Student: The target is the hemerythrin-like domain protein DcrH from Desulfovibrio vulgaris.

Target sequence: GDADVLVKWSEDLANLPSIDTQHKRLVDYINDLYRAARRRDMDKAREVFDALKNYAVEHFGYEERLFADYAYPEATRHKEIHRRFVETVLKWEKQLAAGDPEVVMTTLRGLVDWLVNHHMKEDKKYEAYLRERGVS

Starting minibinder: MSKLFSKKQKKILKLIKELGKEGWDLQVERQDILYLEKNGLASPEEIKKMKKRRRKRRKKWEKKYEKFLQ

Here is the predicted structure of the unmutated complex.
């Protein structure tokens, strides 16, 4: 039901097909974290967060390789946004080690806010540029 | 934004935002107390008062978190 899913995939989030595959995985991780928090399953929440962190870093690397390969004009700004988010995620990781639900809720709030704002604002900016250059 | 979230999901997101912000404030307060205690920068009586106040605030947070639980 709706209560079991926090973020629903929408065409408003849509981008290049290869990007959509990866963004859908990130959305799935956020929903997994949400469900763990709803069960107060702090061990599972830490497990999901670690998987999400690792995948996000890989996903950013994928995007940044595209920026370099196709000389995306806003690459430097976009990479800095990624770098700052990774710094935030690493700080959360240290704090999550204690398994406190208040930290899990802080993390969940931050991930939802960041993912939605980043995807809707920053990732949309590269879509037309890369599509015109044959990236799919 | 409304296309991504139903009315029910928006209510849940508001609760998550409140729990997240208040949770962050509780964590910062915990670290402040630990720092003051570890470095001897506050008396034992002051530390006890700070811990008691934080405990009361955390109980209020827990009651809100109960609304979030399945």
């Amino acid at each position: 039901g709706d209560a079991d899913v926090l973020v629903k995939w929408s065409e408003d989030l849509a981008n290049l097909p290869s990007i959509d595959t990866q963004h859908k995985r990130l959305v799935d991780y956020i929903n997994d974290l949400y469900r763990a928090a709803r069960r107060r399953d702090m061990d599972k929440a830490r497990e999901v967060f670690d998987a999400l962190k690792n995948y996000a870093v890989e996903h950013f690397g994928y995007e940044e390789r595209l920026f370099a390969d196709y000389a995306y004009p806003e690459a430097t700004r976009h990479k800095e946004i990624h770098r700052r988010f990774v710094e935030t995620v690493l700080k959360w990781e240290k704090q999550l080690a204690a398994g406190d639900p208040e930290v899990v809720m802080t993390t969940l709030r931050g991930l939802v806010d960041w993912l939605v704002n980043h995807h809707m604002k920053e990732d949309k900016k590269y879509e037309a540029y890369l599509r015109e250059r044959g990236v799919s | 934004m409304s296309k991504l979230f139903s009315k029910k999901q928006k209510k849940i997101l508001k609760l998550i935002k409140e729990l997240g912000k208040e949770g962050w404030d509780l964590q910062v307060e915990r670290q402040d107390i630990l720092y003051l205690e570890k470095n001897g920068l506050a008396s034992p009586e002051e530390i006890k008062k700070m811990k008691k106040r934080r405990r009361k605030r955390r109980k209020k947070w827990e009651k809100k978190y109960e609304k979030f639980l399945q």

Tutor: All structures and binding outcomes here are a model's predictions, not measurements.

Student: With the starting binder as the reference, what does L4V/I12L/I16A/Q27M do?

Tutor: It makes binding far less likely, and the model cannot place the mutant reliably. In the reference, binder Ile16 nestles among target Leu6, Tyr34, Met105, Leu108 and Arg109, so alanine may leave a hollow. Shortening binder Leu4, beside target Leu13 and Val116, or losing binder Gln27's hydrogen bond to target Gln95 could also contribute.

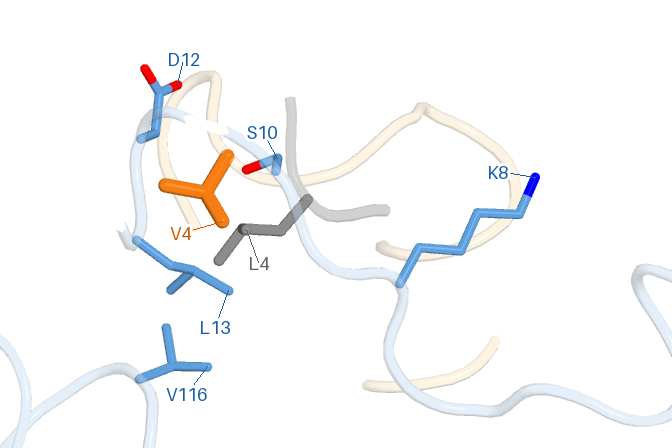
L4V near target Asp12, Leu13 and Val116, with the old side chain gray, the new one orange and target residues blue. The close-ups each come from a single predicted structure, whose polar contacts are dashed; the text goes by what most predictions agree on, which may be fewer bonds.

Student: What about M1L/K17E?

Tutor: This mutant is more likely to bind, by the model, and becomes the reference. Binder Lys17 lies against target Arg109, another positive residue; glutamate keeps the contact and adds a salt bridge. Binder residue 1 leaves target Val116 and only grazes Arg109 and Asp113. Charge pairing is a plausible explanation, though neither mutation is tested alone.

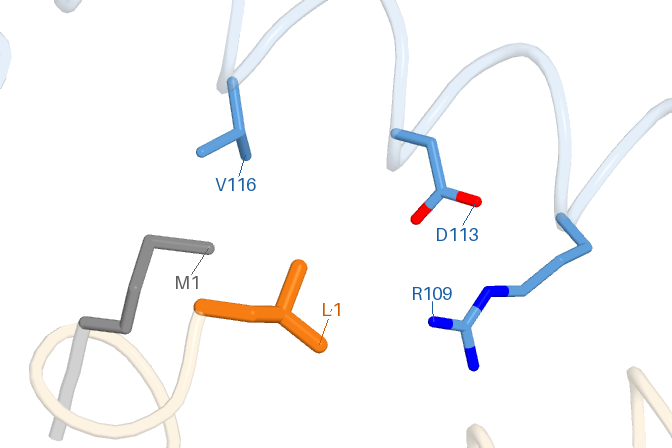
M1L with target Arg109, Asp113 and Val116.

Student: How does Q9R/L19M compare with that reference?

Tutor: The model finds it much less likely to bind. Where binder Gln9 makes only light contact, arginine forms a salt bridge with target Asp2 but also approaches the target's positive Lys8. Binder residue 19 still touches target Met105, while binder Gln27 loses its hydrogen bonds to target Asp100 and Glu102. These mixed changes do not clearly explain so large a drop.

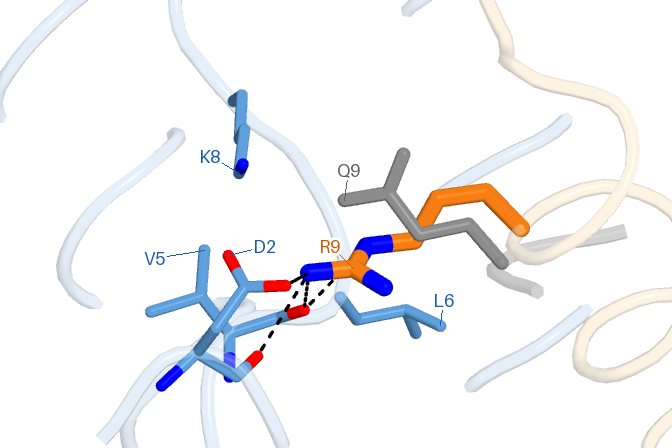
Q9R with target Asp2, Val5, Leu6 and Lys8.

Student: And L1E/R58T/Y65D/F68Y?

Tutor: Predicted binding is far less likely, with no dependable arrangement of the complex. In the reference, binder Tyr65 rests on target Arg40, Pro101 and Met105, and binder Arg58 pairs with target Glu102. Aspartate would replace a broad ring with a small charged group, and threonine cannot form the salt bridge. Either might hurt.

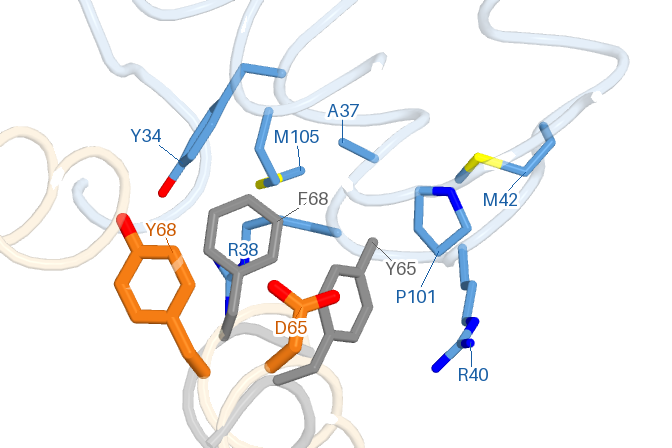
Y65D/F68Y laid onto the reference pose, near target Tyr34, Arg40, Pro101 and Met105.

Student: What happens with K7G/D25V/Q27V/Y65F?

Tutor: By the model, it is much less likely to bind, and the binder shifts position. Its Val27 lacks glutamine's hydrogen bonds, and its Phe65 loses the contacts tyrosine makes. Binder residues 7 and 25 have no lasting target contact before or after, but glycine and valine both suit helices poorly, so they may unsettle the first helix.

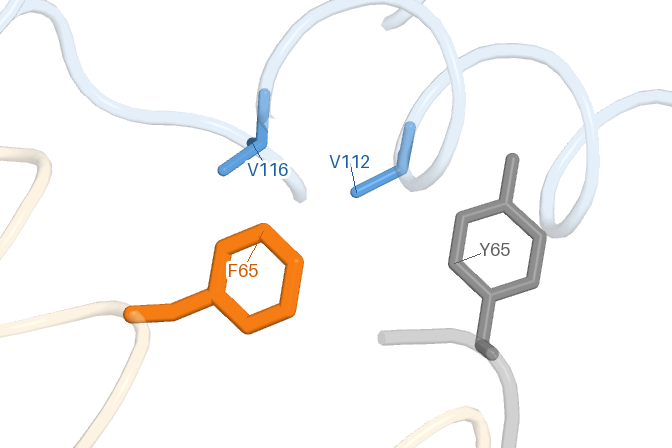
Y65F with target Val112 and Val116, the reference binder laid onto the new pose.

Student: How does E17R/L19V/E62Q/L69I fare?

Tutor: Its modelled chance of binding falls sharply. Binder Arg17 reaches target Asp113, but puts a positive charge beside target Arg109 in place of a salt bridge. The bridges from binder Glu62 to target Arg40 and binder Arg58 to target Glu102 also disappear. Closer contact between binder Ile69 and target Arg38 and Arg40 apparently cannot compensate.

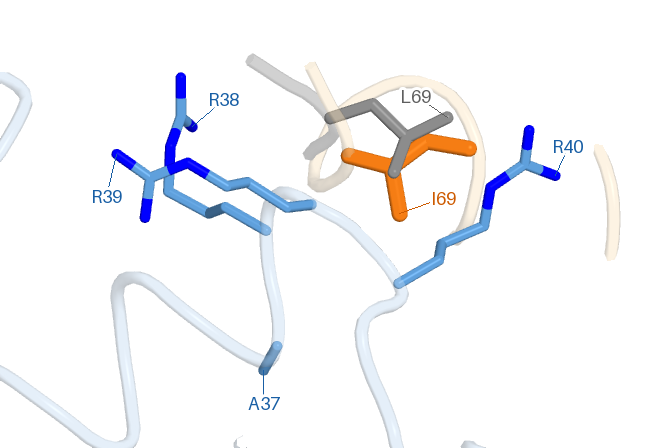
L69I with target Ala37, Arg38, Arg39 and Arg40.

Student: What comes of F5L/L13F/L19V/F68W?

Tutor: Binding becomes far less likely, and the model settles on no trustworthy placement. In the reference, binder Phe68 fits against target Tyr34, Ala37, Arg38 and Met105, and binder Leu13 against target Leu6, Arg109 and Val112. Larger rings may crowd those sites, while the other two mutations trim hydrophobic side chains that touch the target.

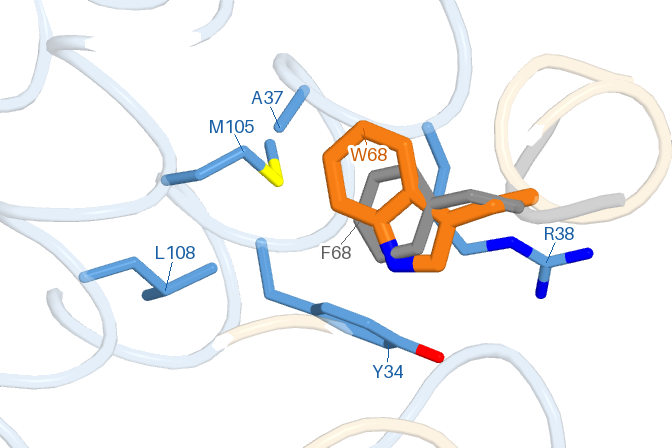
F68W laid onto the reference pose, with target Tyr34, Ala37, Arg38 and Met105.

Student: And Q9L/I12K/I16K/E17Q?

Tutor: This one is also much less likely to bind, by the model, and its position is uncertain. Binder Ile12 and Ile16 normally cover target Leu6 and Tyr34. Lysines there would bring charge onto a hydrophobic surface, which is usually costly, and binder Gln17 would give up the salt bridge to target Arg109.

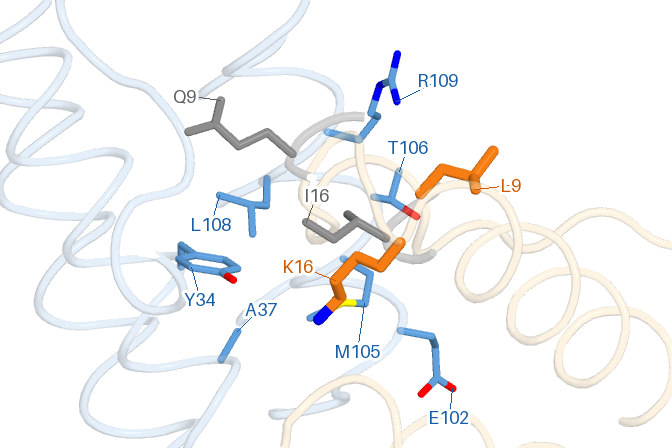
Q9L/I16K laid onto the reference pose, with target Tyr34, Met105, Leu108 and Arg109.

Student: What does K8Q/Q27A/Y65F/F68H do?

Tutor: It greatly lowers the predicted likelihood of binding. Binder Phe65 still lies against target Arg40 and Met105, but binder His68 holds none of phenylalanine's contacts, and binder Ile16 loses target Leu108. The smaller, more polar histidine may suit this patch poorly, though binder Ala27 also drops glutamine's hydrogen bonds.

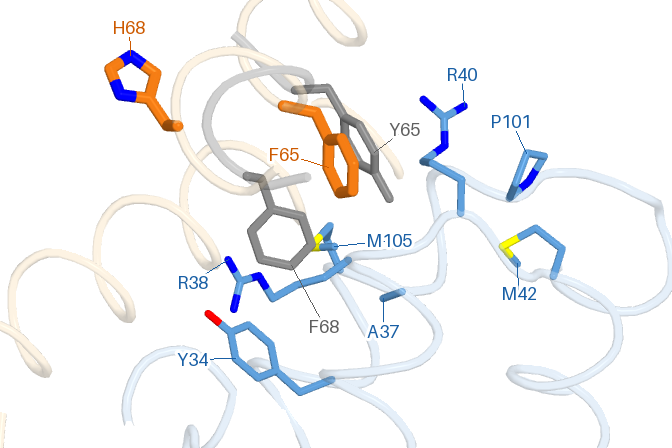
Y65F/F68H with target Tyr34, Arg38, Arg40 and Met105.

Student: How about L1M/I12V/L13I/F68Y?

Tutor: The model rates it far less likely to bind and gives no reliable complex. Binder Ile12, Leu13 and Phe68 together cover target Leu6 and Tyr34 in the reference. The mutations are chemically mild, so a shorter chain, altered branching or an added hydroxyl may be enough to spoil the fit.

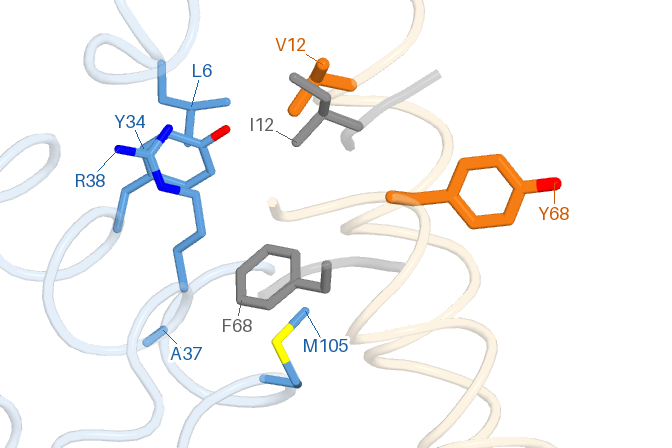
I12V/F68Y with target Leu6, Tyr34, Ala37 and Met105.

Student: What is the result for L1I/F5M/I12A/R58G?

Tutor: It is less likely to bind, by the model, though the drop is smaller than the earlier ones. Binder Ile1 gains contact with target Val116, but binder Met5 and Ala12 only brush the surface around target Leu6, Val7 and Tyr34. Binder Gly58 loses the salt bridge to target Glu102. Looser packing and the missing charge pair probably outweigh the gain.

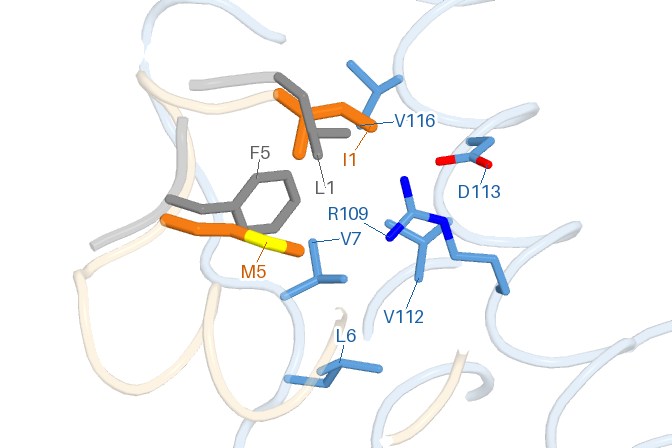
L1I/F5M with target Leu6, Val7, Val112 and Val116.

Student: And L13Y/I16A/Y65E/F68Y?

Tutor: Binding is predicted to be much less likely, with no credible pose to inspect. In the reference, binder Ile16, Tyr65 and Phe68 all converge on target Met105. Shrinking one, charging another and adding a hydroxyl to the third plausibly breaks up that hydrophobic cluster.

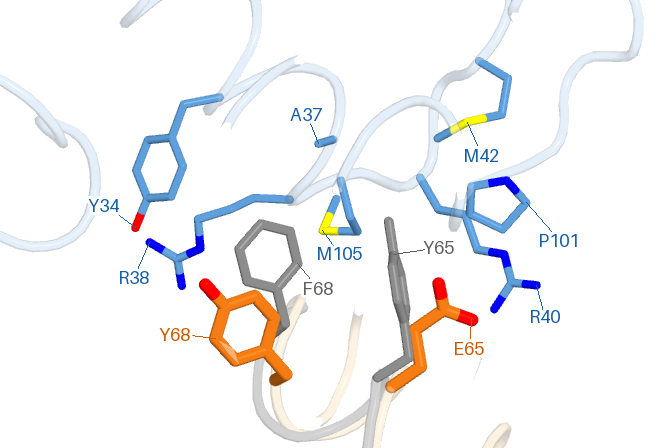
Y65E/F68Y laid onto the reference pose, with target Tyr34, Arg40, Pro101 and Met105.

Student: Where does I16M/E17Q/R58M/L69Y land?

Tutor: Far below the reference in modelled likelihood of binding, and its placement is unresolved. Neutral residues at binder positions 17 and 58 cannot keep the salt bridges to target Arg109 and Glu102. Flexible methionine may also fill the site of binder Ile16 less well, but these effects cannot be separated.

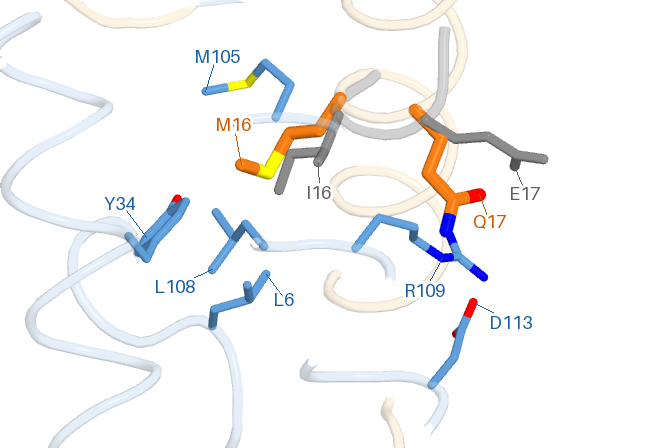
I16M/E17Q laid onto the reference pose, with target Tyr34, Met105, Leu108 and Arg109.

Student: What about I12L/L13I/E17K/G23A?

Tutor: By the model, this mutant is much less likely to bind. Binder Leu12 retains target Leu6 and Tyr34, and binder Ala23 meets target Glu102. However, binder Ile13 loses target Arg109, the salt bridge from binder residue 17 moves from target Arg109 to Asp113, and binder Gln27 loses its hydrogen bonds. A poorer match to that target arginine may be part of the cause.

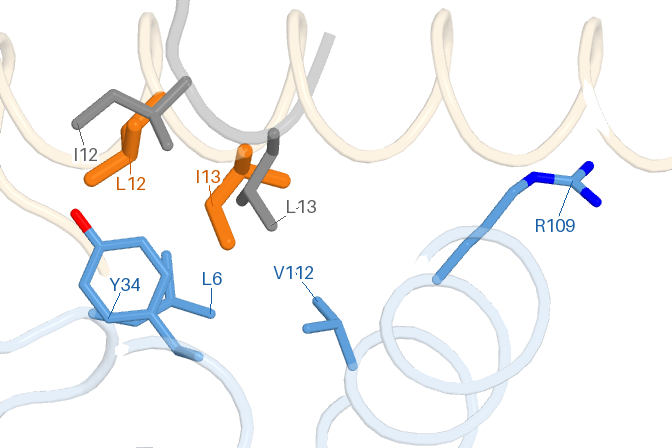
I12L/L13I with target Leu6, Tyr34, Arg109 and Val112.

Student: How does I12E/F68M turn out?

Tutor: The model makes binding far less likely and cannot position it with confidence. Binder Ile12 and Phe68 both lean on target Tyr34 in the reference. Glutamate would put charge on that patch and methionine would remove a flat ring; either or both could be responsible.

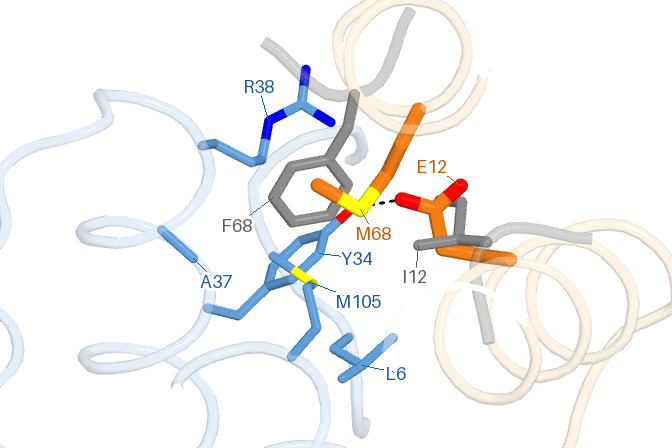
I12E/F68M with target Leu6, Tyr34, Arg38 and Met105.

Student: And Q9R/L13Y/E17D/R58K?

Tutor: It is about as likely to bind as the reference, by the model, so the reference stays. Binder Tyr13 loses leucine's contacts, but binder Asp17 and Lys58 preserve the salt bridges to target Arg109 and Glu102, and binder Arg9 adds one to target Asp2. Gains and losses may cancel. Q9R, also present in an earlier steep drop, is evidently tolerated in this combination.

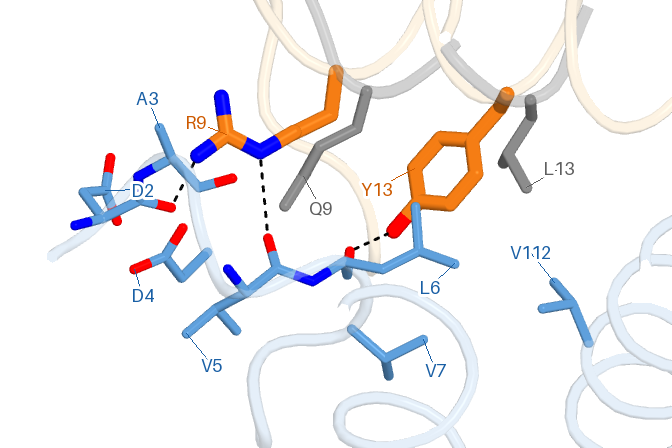
Q9R/L13Y with target Asp2, Val5, Leu6 and Val112.

Student: What does Q27V/L34E/E62M/Y65F do?

Tutor: The model finds it more likely to bind, and it becomes the reference. Binder Val27 trades hydrogen bonds with target Asp100 and Glu102 for contact with target Gln95. Binder Phe65 loses the hydrogen bond to target Ala37's backbone but stays against target Arg40, Pro101 and Met105. Binder Met62 gives up the salt bridge to target Arg40, and binder Glu34 has no persistent target contact.

These contacts do not readily explain the gain. Q27V and Y65F also appear in the mutant that shifts position, so their effect seems to depend on the accompanying mutations.

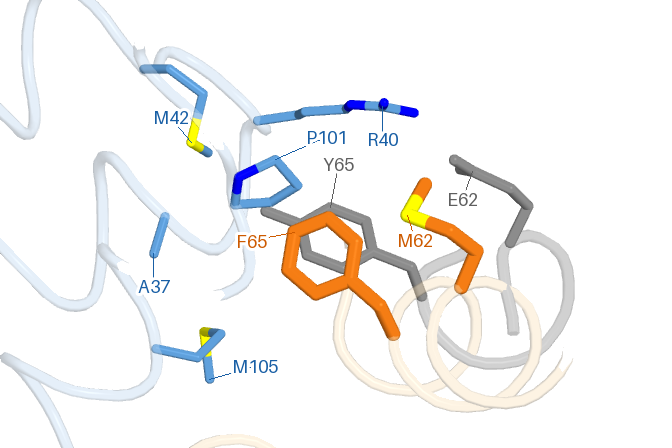
E62M/Y65F with target Ala37, Arg40, Pro101 and Met105.

Student: Which design is best overall?

Tutor: This latest reference, which carries M1L/K17E and Q27V/L34E/E62M/Y65F. The model finds it more likely to bind than the starting design and is confident of its interface.

Final sequence: LSKLFSKKQKKILKLIEELGKEGWDLVVERQDIEYLEKNGLASPEEIKKMKKRRRKRRKKWMKKFEKFLQ

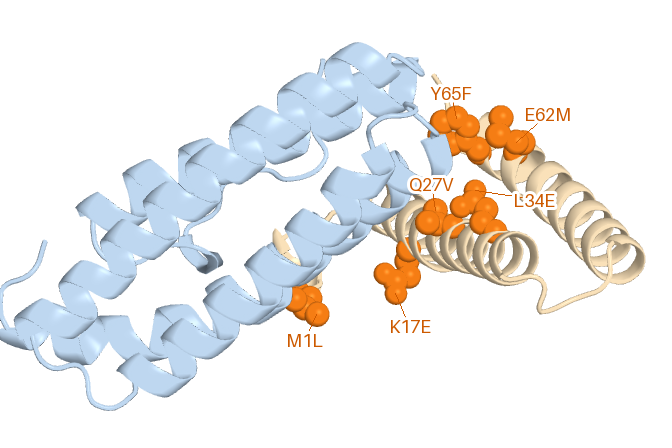
The final complex, with the target pale blue, the binder pale orange and side chains that differ from the start as orange spheres.

Student: So what does this target want from a binder?

Tutor: The predictions favor a closely fitted hydrophobic center over target Leu6, Tyr34 and Met105, built from binder Ile12, Ile16 and Phe68. Every mutant altering one of those three fares worse, although always alongside other mutations. Next to them, binder Trp61 and an aromatic residue at 65 cover target Pro101 and Met105, and the tyrosine hydroxyl at 65 appears dispensable.

Around that center, they favor complementary charges: an acidic residue at binder position 17 for target Arg109, and arginine or lysine at binder position 58 for target Glu102. The polar contacts of binder residues 27 and 62 can be given up in the right combination.

They disfavor charged or smaller side chains in the hydrophobic center, replacing binder Phe68 even with another ring, and a positive charge at binder position 17.